An antibody Fv against 8-oxo-dGTP diphosphatase, mutant by mutant

The target is an 8-oxo-dGTP diphosphatase from Pseudomonadota: MKKPVAAAVVHLDGKILITRRAPGQSLAGLWEFPGGKIEHEESPQECIIRELHEELGVESVAGEILTTTTHAYPGGEIELIAISVELQSTQFTLQVHDRFEWVRPQELLRYNLAPADTPIAQEIIRKYG

The starting Fv is: VH: QVQLVQSGAEVKKPGASVKVSCKASGYINIGDFVNWMRQAPGQGLEWMGWILISNGSTTYADKFQGRVTFTLDTSISTAYMELSRLRSDDTAVYYCARMHFLFDNLEYWGQGTLVTVSS VL: DVVMTQSPLSLPVTLGQPASISCRSSQSLVNKNDFTLLHWYLQKPGQSPQLLIYLAKDRASGVPDRFSGSGSGTDFTLKISRVEAEDVGVYYCMQAAQAPSTFGQGTKLEIK

The two are predicted to dock like this:
Amino acid sequence: MKKPVAAAVVHLDGKILITRRAPGQSLAGLWEFPGGKIEHEESPQECIIRELHEELGVESVAGEILTTTTHAYPGGEIELIAISVELQSTQFTLQVHDRFEWVRPQELLRYNLAPADTPIAQEIIRKYG
Amino acid sequence: QVQLVQSGAEVKKPGASVKVSCKASGYINIGDFVNWMRQAPGQGLEWMGWILISNGSTTYADKFQGRVTFTLDTSISTAYMELSRLRSDDTAVYYCARMHFLFDNLEYWGQGTLVTVSS
Amino acid sequence: DVVMTQSPLSLPVTLGQPASISCRSSQSLVNKNDFTLLHWYLQKPGQSPQLLIYLAKDRASGVPDRFSGSGSGTDFTLKISRVEAEDVGVYYCMQAAQAPSTFGQGTKLEIK
Repeated sequence: MKKPVAAAVVHLDGKILITRRAPGQSLAGLWEFPGGKIEHEESPQECIIRELHEELGVESVAGEILTTTTHAYPGGEIELIAISVELQSTQFTLQVHDRFEWVRPQELLRYNLAPADTPIAQEIIRKYG
Repeated sequence: QVQLVQSGAEVKKPGASVKVSCKASGYINIGDFVNWMRQAPGQGLEWMGWILISNGSTTYADKFQGRVTFTLDTSISTAYMELSRLRSDDTAVYYCARMHFLFDNLEYWGQGTLVTVSS
Repeated sequence: DVVMTQSPLSLPVTLGQPASISCRSSQSLVNKNDFTLLHWYLQKPGQSPQLLIYLAKDRASGVPDRFSGSGSGTDFTLKISRVEAEDVGVYYCMQAAQAPSTFGQGTKLEIK
């Protein structure tokens, strides 16, 4: 069974948004693309708009799917859907993250990214780098 | 199928160090972590930290920070845990386990390594 | 740190009867992706722990369907519908939602 998860790819002024998990969170100190689990009857685009509101406190417009990767686990697969996003504000209120950075695509892999997000970063480098 | 084989039992004196190895065979997902846990005699499980297989990044539980070091030798698919300045209450069975990177579940465990610290 | 409290700590059961083990966390175990990061392990006598249930309710590969997990948020239950002799051992819940990962105290299941 596939479980879909959405991740936001925010490309602004030649840079990509990444966020760092706060102390006390699972895998604290690792960087990631913000996002979360797609709920029943929710589109990936609806999901990412909701998740960015919850995690960053901002409104956004979802664009196209940039890439989809799958990750196997004992009960099935996680389908990670990377979605292009345009933010309507960059004044973030962080909930589960303690930092954010705007990073040039070619520099993404210098950050200690969560393993699930590395394929997304590689596609961003290929596409925008 | 992944198998984790740990090094044999050790007897140490207080103040010494111990280095436990954990060799993996079978399928290896480079996105996974190796976790280390310990279990004192008659006690429950205690998490010590993890090391990310792909790049060697580590996290240590606060209790062990400054005394424990995790390393990898990827050429022989082996992870190591070194605990220094041993005390008698470090007597325990030490386990390695492969942690799945998505949900942090510990699917594959080594057989355990008894470390006895006595004067 | 997240405190995991198991109940009971000792569980004598008659072969073929149901068993139920409770695990309570001091904080919600739901992560940012809306997954509940609670896992159950069985440590049979003389063996290392083995994964039984992950994400509160999903059985690991090879685990019989007489094992089931339930719960959400902070209260979780592992059930065995009919206890067999091979089920003897110590059951641990583990939370992976917050660092450091923490285990419950263990529940020793014995046949009586």

Numbering is sequential along each chain rather than by an antibody scheme. Antibody residues are marked heavy or light, and unmarked residues belong to the target. Every structure and every verdict on binding here comes from prediction, not measurement.

On one side of the site, heavy Phe33, Trp50 and Phe101 cover a nonpolar patch formed by the target's Leu27, Pro115 and Ala116, while CDR-L3 hydrogen-bonds to the loop carrying Gly24 and Ser26. CDR-H3 also lies against the strand residues His71, Tyr73 and Ile78. CDR-L1 reaches a more charged region around Lys3, Glu32 and Lys37. Each mutant is built on and compared with the template, meaning the best design so far.

Heavy E107D scores level with the starting template, which stays. The glutamate, in CDR-H3, only grazes the target's Pro74, and the shorter aspartate does the same with the same charge.

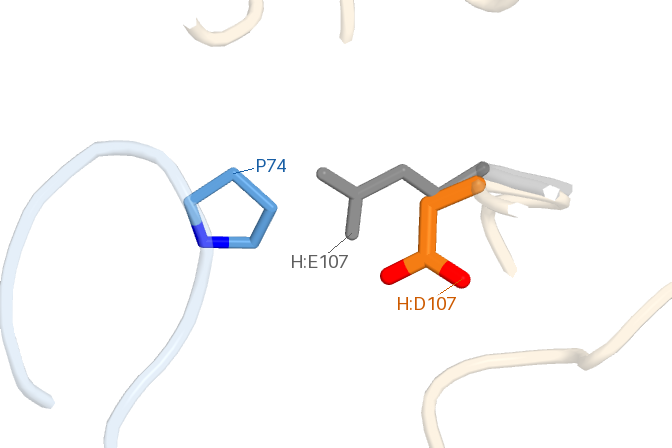
Heavy E107D beside target Pro74, with the old side chain gray, the new one orange and target residues blue. Dashes in these pictures mark polar contacts in a single prediction; a bond that most other predictions lack is treated as absent in the text.

Heavy F33V is disfavored by the calculation. The CDR-H1 phenylalanine rests on both Leu27 and Pro115, whereas the valine mutant cannot be placed reliably on the target. A small branched side chain probably fails to span those two loops.

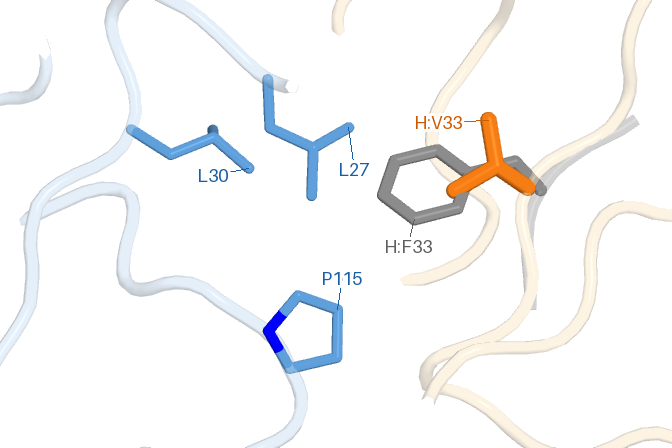
Heavy F33V laid onto the template's pose, with target Leu27, Leu30 and Pro115.

Heavy N105Y scores about the same as the template and is not kept. The CDR-H3 asparagine has no steady partner, and tyrosine reaches Tyr73 and Pro74. Added contact, then, need not improve predicted binding.

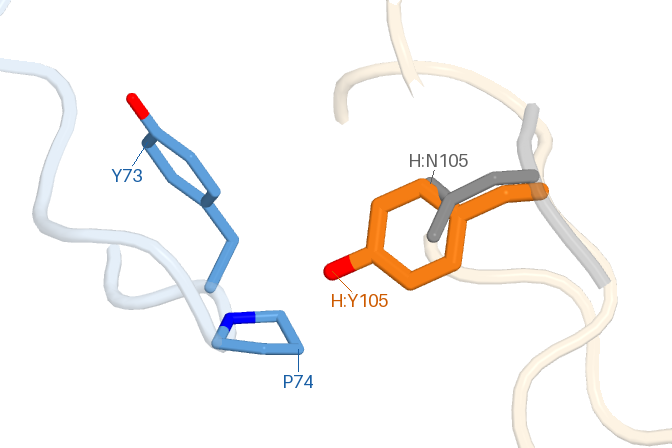
Heavy N105Y with target Tyr73 and Pro74.

Heavy F33M+D104S underperforms in silico. It replaces both the ring on Leu27 and Pro115 and the CDR-H3 aspartate that hydrogen-bonds to Ser26. No dependable model of the complex emerges, and the effects of the two mutations cannot be separated.

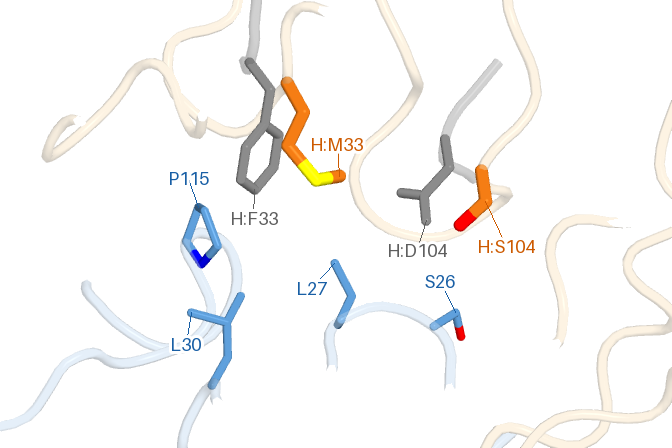
Heavy F33M+D104S with target Ser26, Leu27, Leu30 and Pro115.

Light L55H scores below the template. This CDR-L2 leucine only brushes Lys3, yet with histidine the binding geometry becomes uncertain. So slight a contact does not explain the loss.

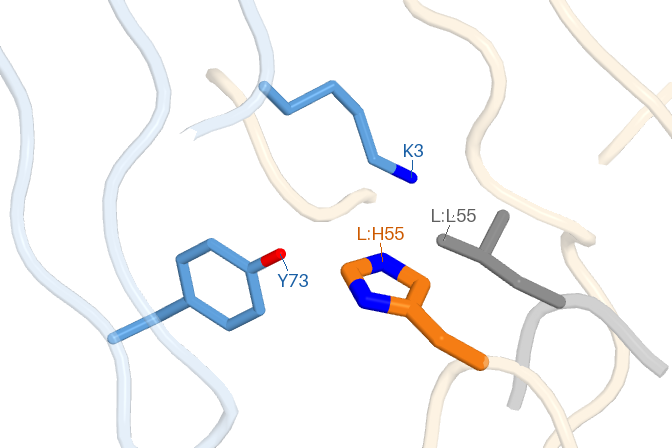
Light L55H with target Lys3 and Tyr73.

Heavy F101Y + light Y54W is disfavored by the calculation. In the template, heavy Phe101 sits among His71, Pro115 and Ala116, while the framework residue light Tyr54 leans on Tyr73 and Pro74 and hydrogen-bonds to the Gly75 backbone. Both mutations add bulk, so crowding is plausible, but the mutant has no trustworthy pose and neither can be singled out.

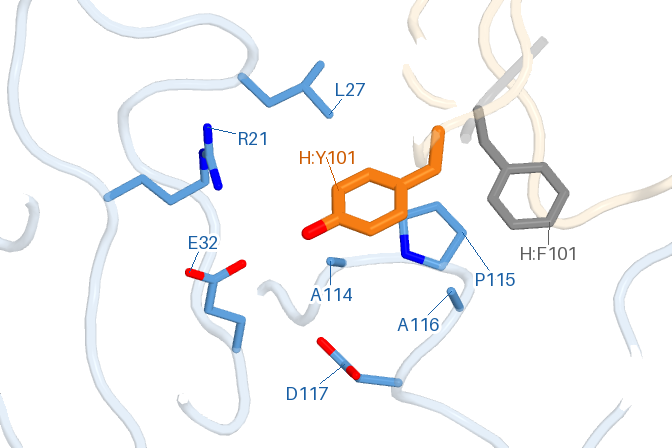
Heavy F101Y amid target residues including Arg21, Leu27, Glu32, Pro115 and Ala116.

Heavy F33V + light L55E scores below the template. A glutamate near Lys3 could in principle form a salt bridge, but the model is too uncertain to show one. Heavy F33V is already unfavorable alone, so losing the ring on Leu27 and Pro115 may be explanation enough.

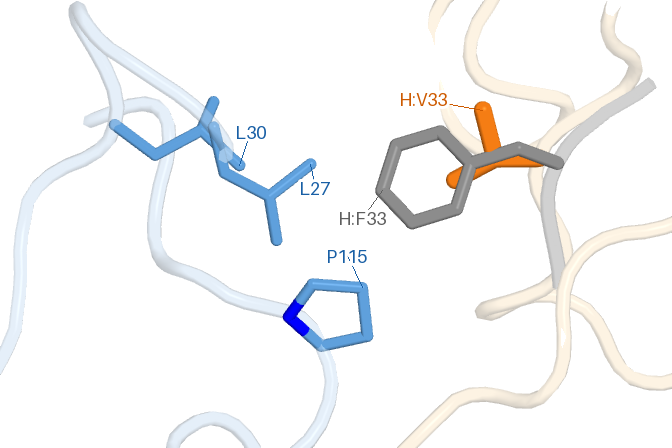
Heavy F33V from the double mutant, laid onto the template's pose, with target Leu27, Leu30 and Pro115.

Heavy D104L outperforms the template in silico by a wide margin and replaces it. The aspartate's hydrogen bond to Ser26 gives way to leucine packing against Leu27. Burying a carboxylate is costly, and leucine probably suits this spot because it joins heavy Phe33 and Trp50 around the same nonpolar side chain. Other contacts rearrange too. Heavy Phe103 reaches Lys3, light Lys32 approaches the like-charged Arg21, heavy Leu102 leaves His71, and light Phe35 leaves Lys3 and Ile78.

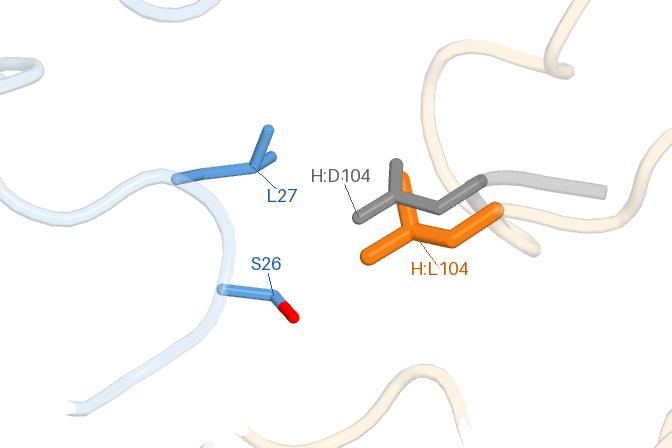
Heavy D104L with target Ser26 and Leu27.

Heavy S57A + light Q98Y is favored by the calculation, and both mutations are carried forward. In CDR-H2, the serine's hydrogen bond to Asn112 becomes a simple packing contact. In CDR-L3, tyrosine skims Gly24, Gln25 and Ser26 much as glutamine does. The Fv also shifts, bringing heavy Trp50 and Leu52 onto Leu30 and returning heavy Leu102 to His71, while heavy Phe103 lets go of Lys3 and Ile78 and heavy Glu107 leaves Pro74. Better coverage of Leu30 may be the benefit, though neither mutation can take the credit alone.

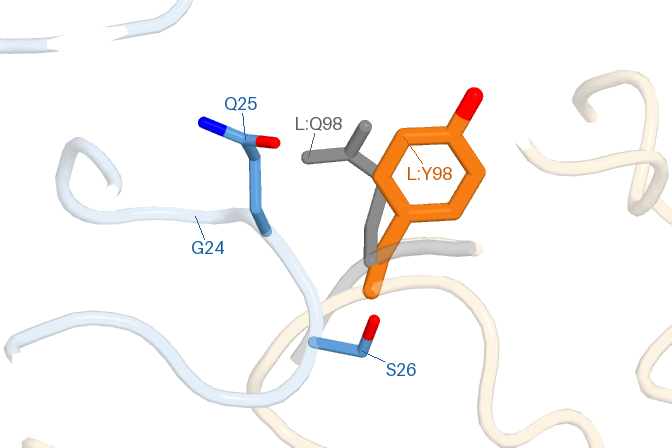
Light Q98Y with target Gly24, Gln25 and Ser26.

Heavy L52I scores far below the new template. The CDR-H2 leucine bridges Leu30 and Pro115, and isoleucine keeps only Leu30. Heavy Trp50 also loses Leu30, and light Lys32 no longer lies against Gly35. Since the two side chains are isomers, shape is the likely cause: branching next to the backbone seems to fit this space poorly.

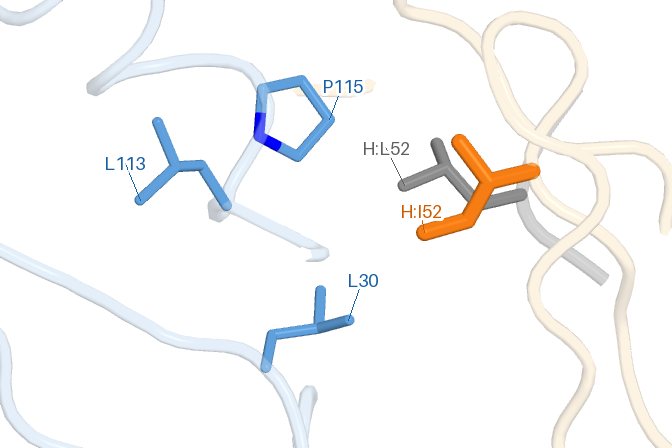
Heavy L52I with target Leu30, Leu113 and Pro115.

Heavy F103H makes little difference to the calculation, and the template stands. Either ring rests against Tyr73, which suggests that this CDR-H3 contact does not specifically require phenylalanine.

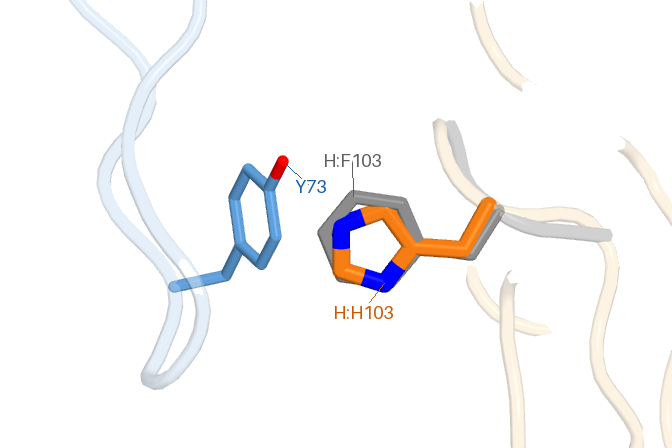
Heavy F103H with target Tyr73.

Light N33I scores above the template and is kept. In the template's pose this CDR-L1 asparagine lies against Val5, and isoleucine keeps the same partner. The gain presumably comes from a better chemical match, since a valine side chain offers an amide no hydrogen bond but makes a good neighbor for hydrocarbon.

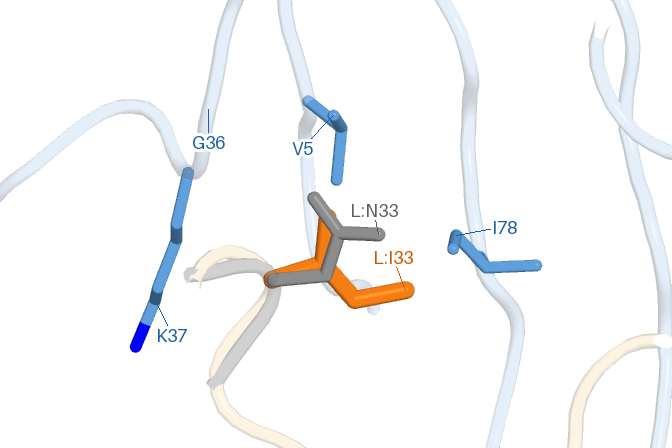
Light N33I with target Val5, Gly36, Lys37 and Ile78.

Heavy G31N scores on a par with the template and is not adopted. The CDR-H1 glycine hardly reaches Pro115, and asparagine settles against it. Meanwhile heavy Asn55 loses its hydrogen bond to Asn112, which might offset any benefit.

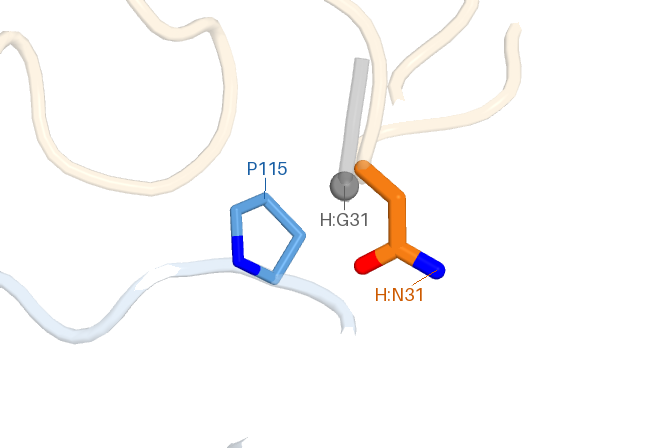
Heavy G31N with target Pro115.

Heavy G31E is neutral in silico, leaving the template as it is. Glutamate also lies against Pro115, this time with no loss elsewhere. That suggests the extra contact with the proline is worth little by itself.

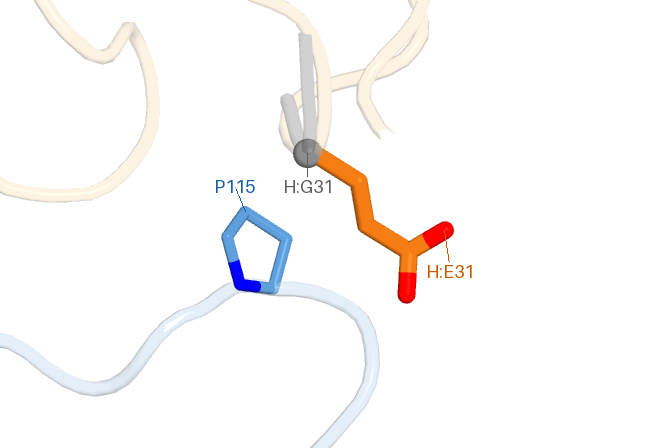
Heavy G31E with target Pro115.

Heavy G31N+F103I is favored by the calculation and becomes the template. The asparagine again meets Pro115, and the isoleucine touches both Tyr73 and Pro74 where phenylalanine touches only Tyr73. Nearby, heavy His100 regains a hydrogen bond to the Ala72 backbone, and both it and heavy Leu102 close onto Tyr73, although heavy Asn55 loses its packing against Asn112. Because heavy G31N alone is neutral on the same template, the gain points to the isoleucine, by itself or together with the asparagine. A compact aliphatic side chain may let CDR-H3 sit closer around Tyr73.

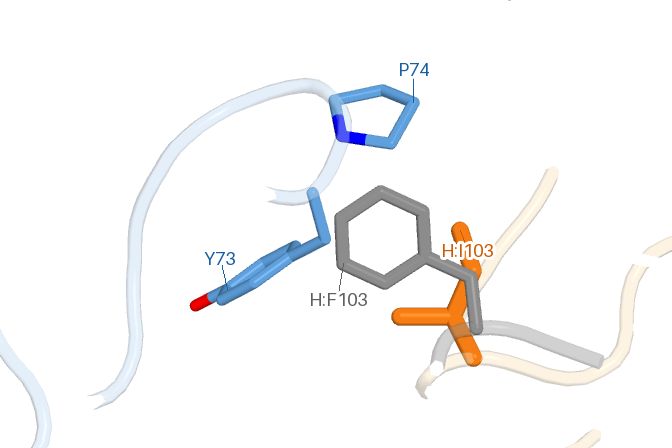
Heavy F103I with target Tyr73 and Pro74.

Heavy I103W underperforms in silico and is dropped. Tryptophan keeps Tyr73 but trades Pro74 for Ile78. Heavy His100 loses its bond to Ala72, and both it and heavy Leu102 come off Tyr73. The large ring appears to prop the loop away from the target, undoing the fit seen with isoleucine.

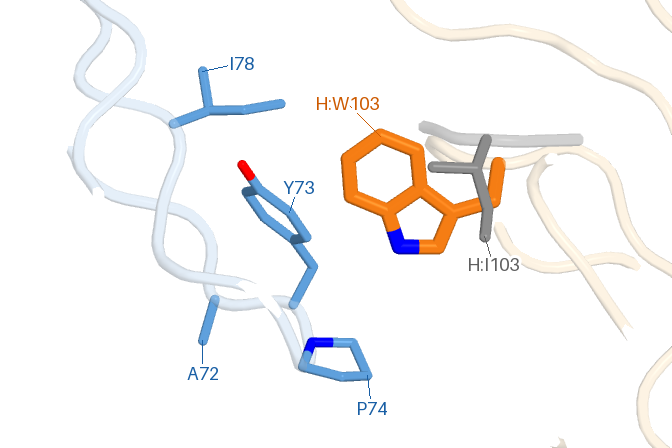
Heavy I103W with target Ala72, Tyr73, Pro74 and Ile78.

The best design of the series carries heavy G31N+S57A+F103I+D104L and light N33I+Q98Y. It scores far above the starting Fv, and its interface is predicted with confidence. Its sequence is: VH: QVQLVQSGAEVKKPGASVKVSCKASGYININDFVNWMRQAPGQGLEWMGWILISNGATTYADKFQGRVTFTLDTSISTAYMELSRLRSDDTAVYYCARMHFLILNLEYWGQGTLVTVSS VL: DVVMTQSPLSLPVTLGQPASISCRSSQSLVNKIDFTLLHWYLQKPGQSPQLLIYLAKDRASGVPDRFSGSGSGTDFTLKISRVEAEDVGVYYCMQAAYAPSTFGQGTKLEIK

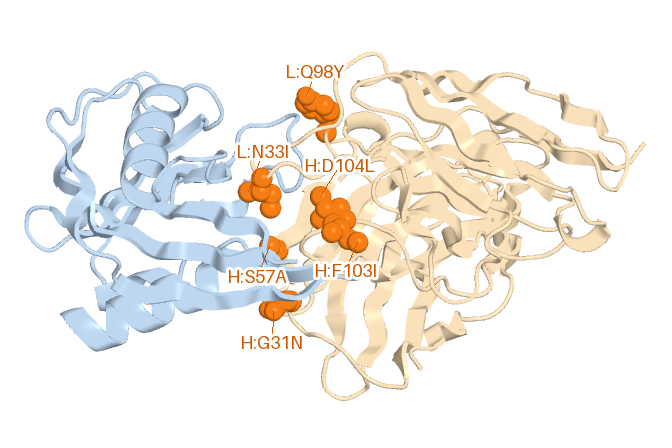
The whole final complex, with the target pale blue, the Fv pale orange and side chains that differ from the start as orange spheres.

What the predictions favor against this target is, above all, well-fitted nonpolar cover for Leu27, Leu30 and Pro115. That means a leucine rather than an aspartate at heavy 104, a phenylalanine at heavy 33 and a leucine at heavy 52, with heavy Trp50 and Phe101 completing the patch in the model. Around Tyr73 they prefer a compact isoleucine at heavy 103, seen in company with heavy Asn31, with heavy His100 bonded to the Ala72 backbone. Opposite Val5 they prefer isoleucine to asparagine at light 33. Heavy Ala57 and light Tyr98 are favored as a pair.

Polar contacts in the final model sit where the target offers charges or exposed backbone. Light Lys32 forms salt bridges with Glu32 and Glu55, light Asp34 pairs with Lys37, and the CDR-L3 backbone bonds to Gly24 and Ser26, although no mutant tests these directly.

The predictions argue against valine at heavy 33, isoleucine at heavy 52, tryptophan at heavy 103, histidine at light 55, and enlarging heavy Phe101 and light Tyr54 together. Simply adding contact at heavy 31 or 105 earns little. The computed preference is for side chains that match the surface they face and leave their neighbors room to pack.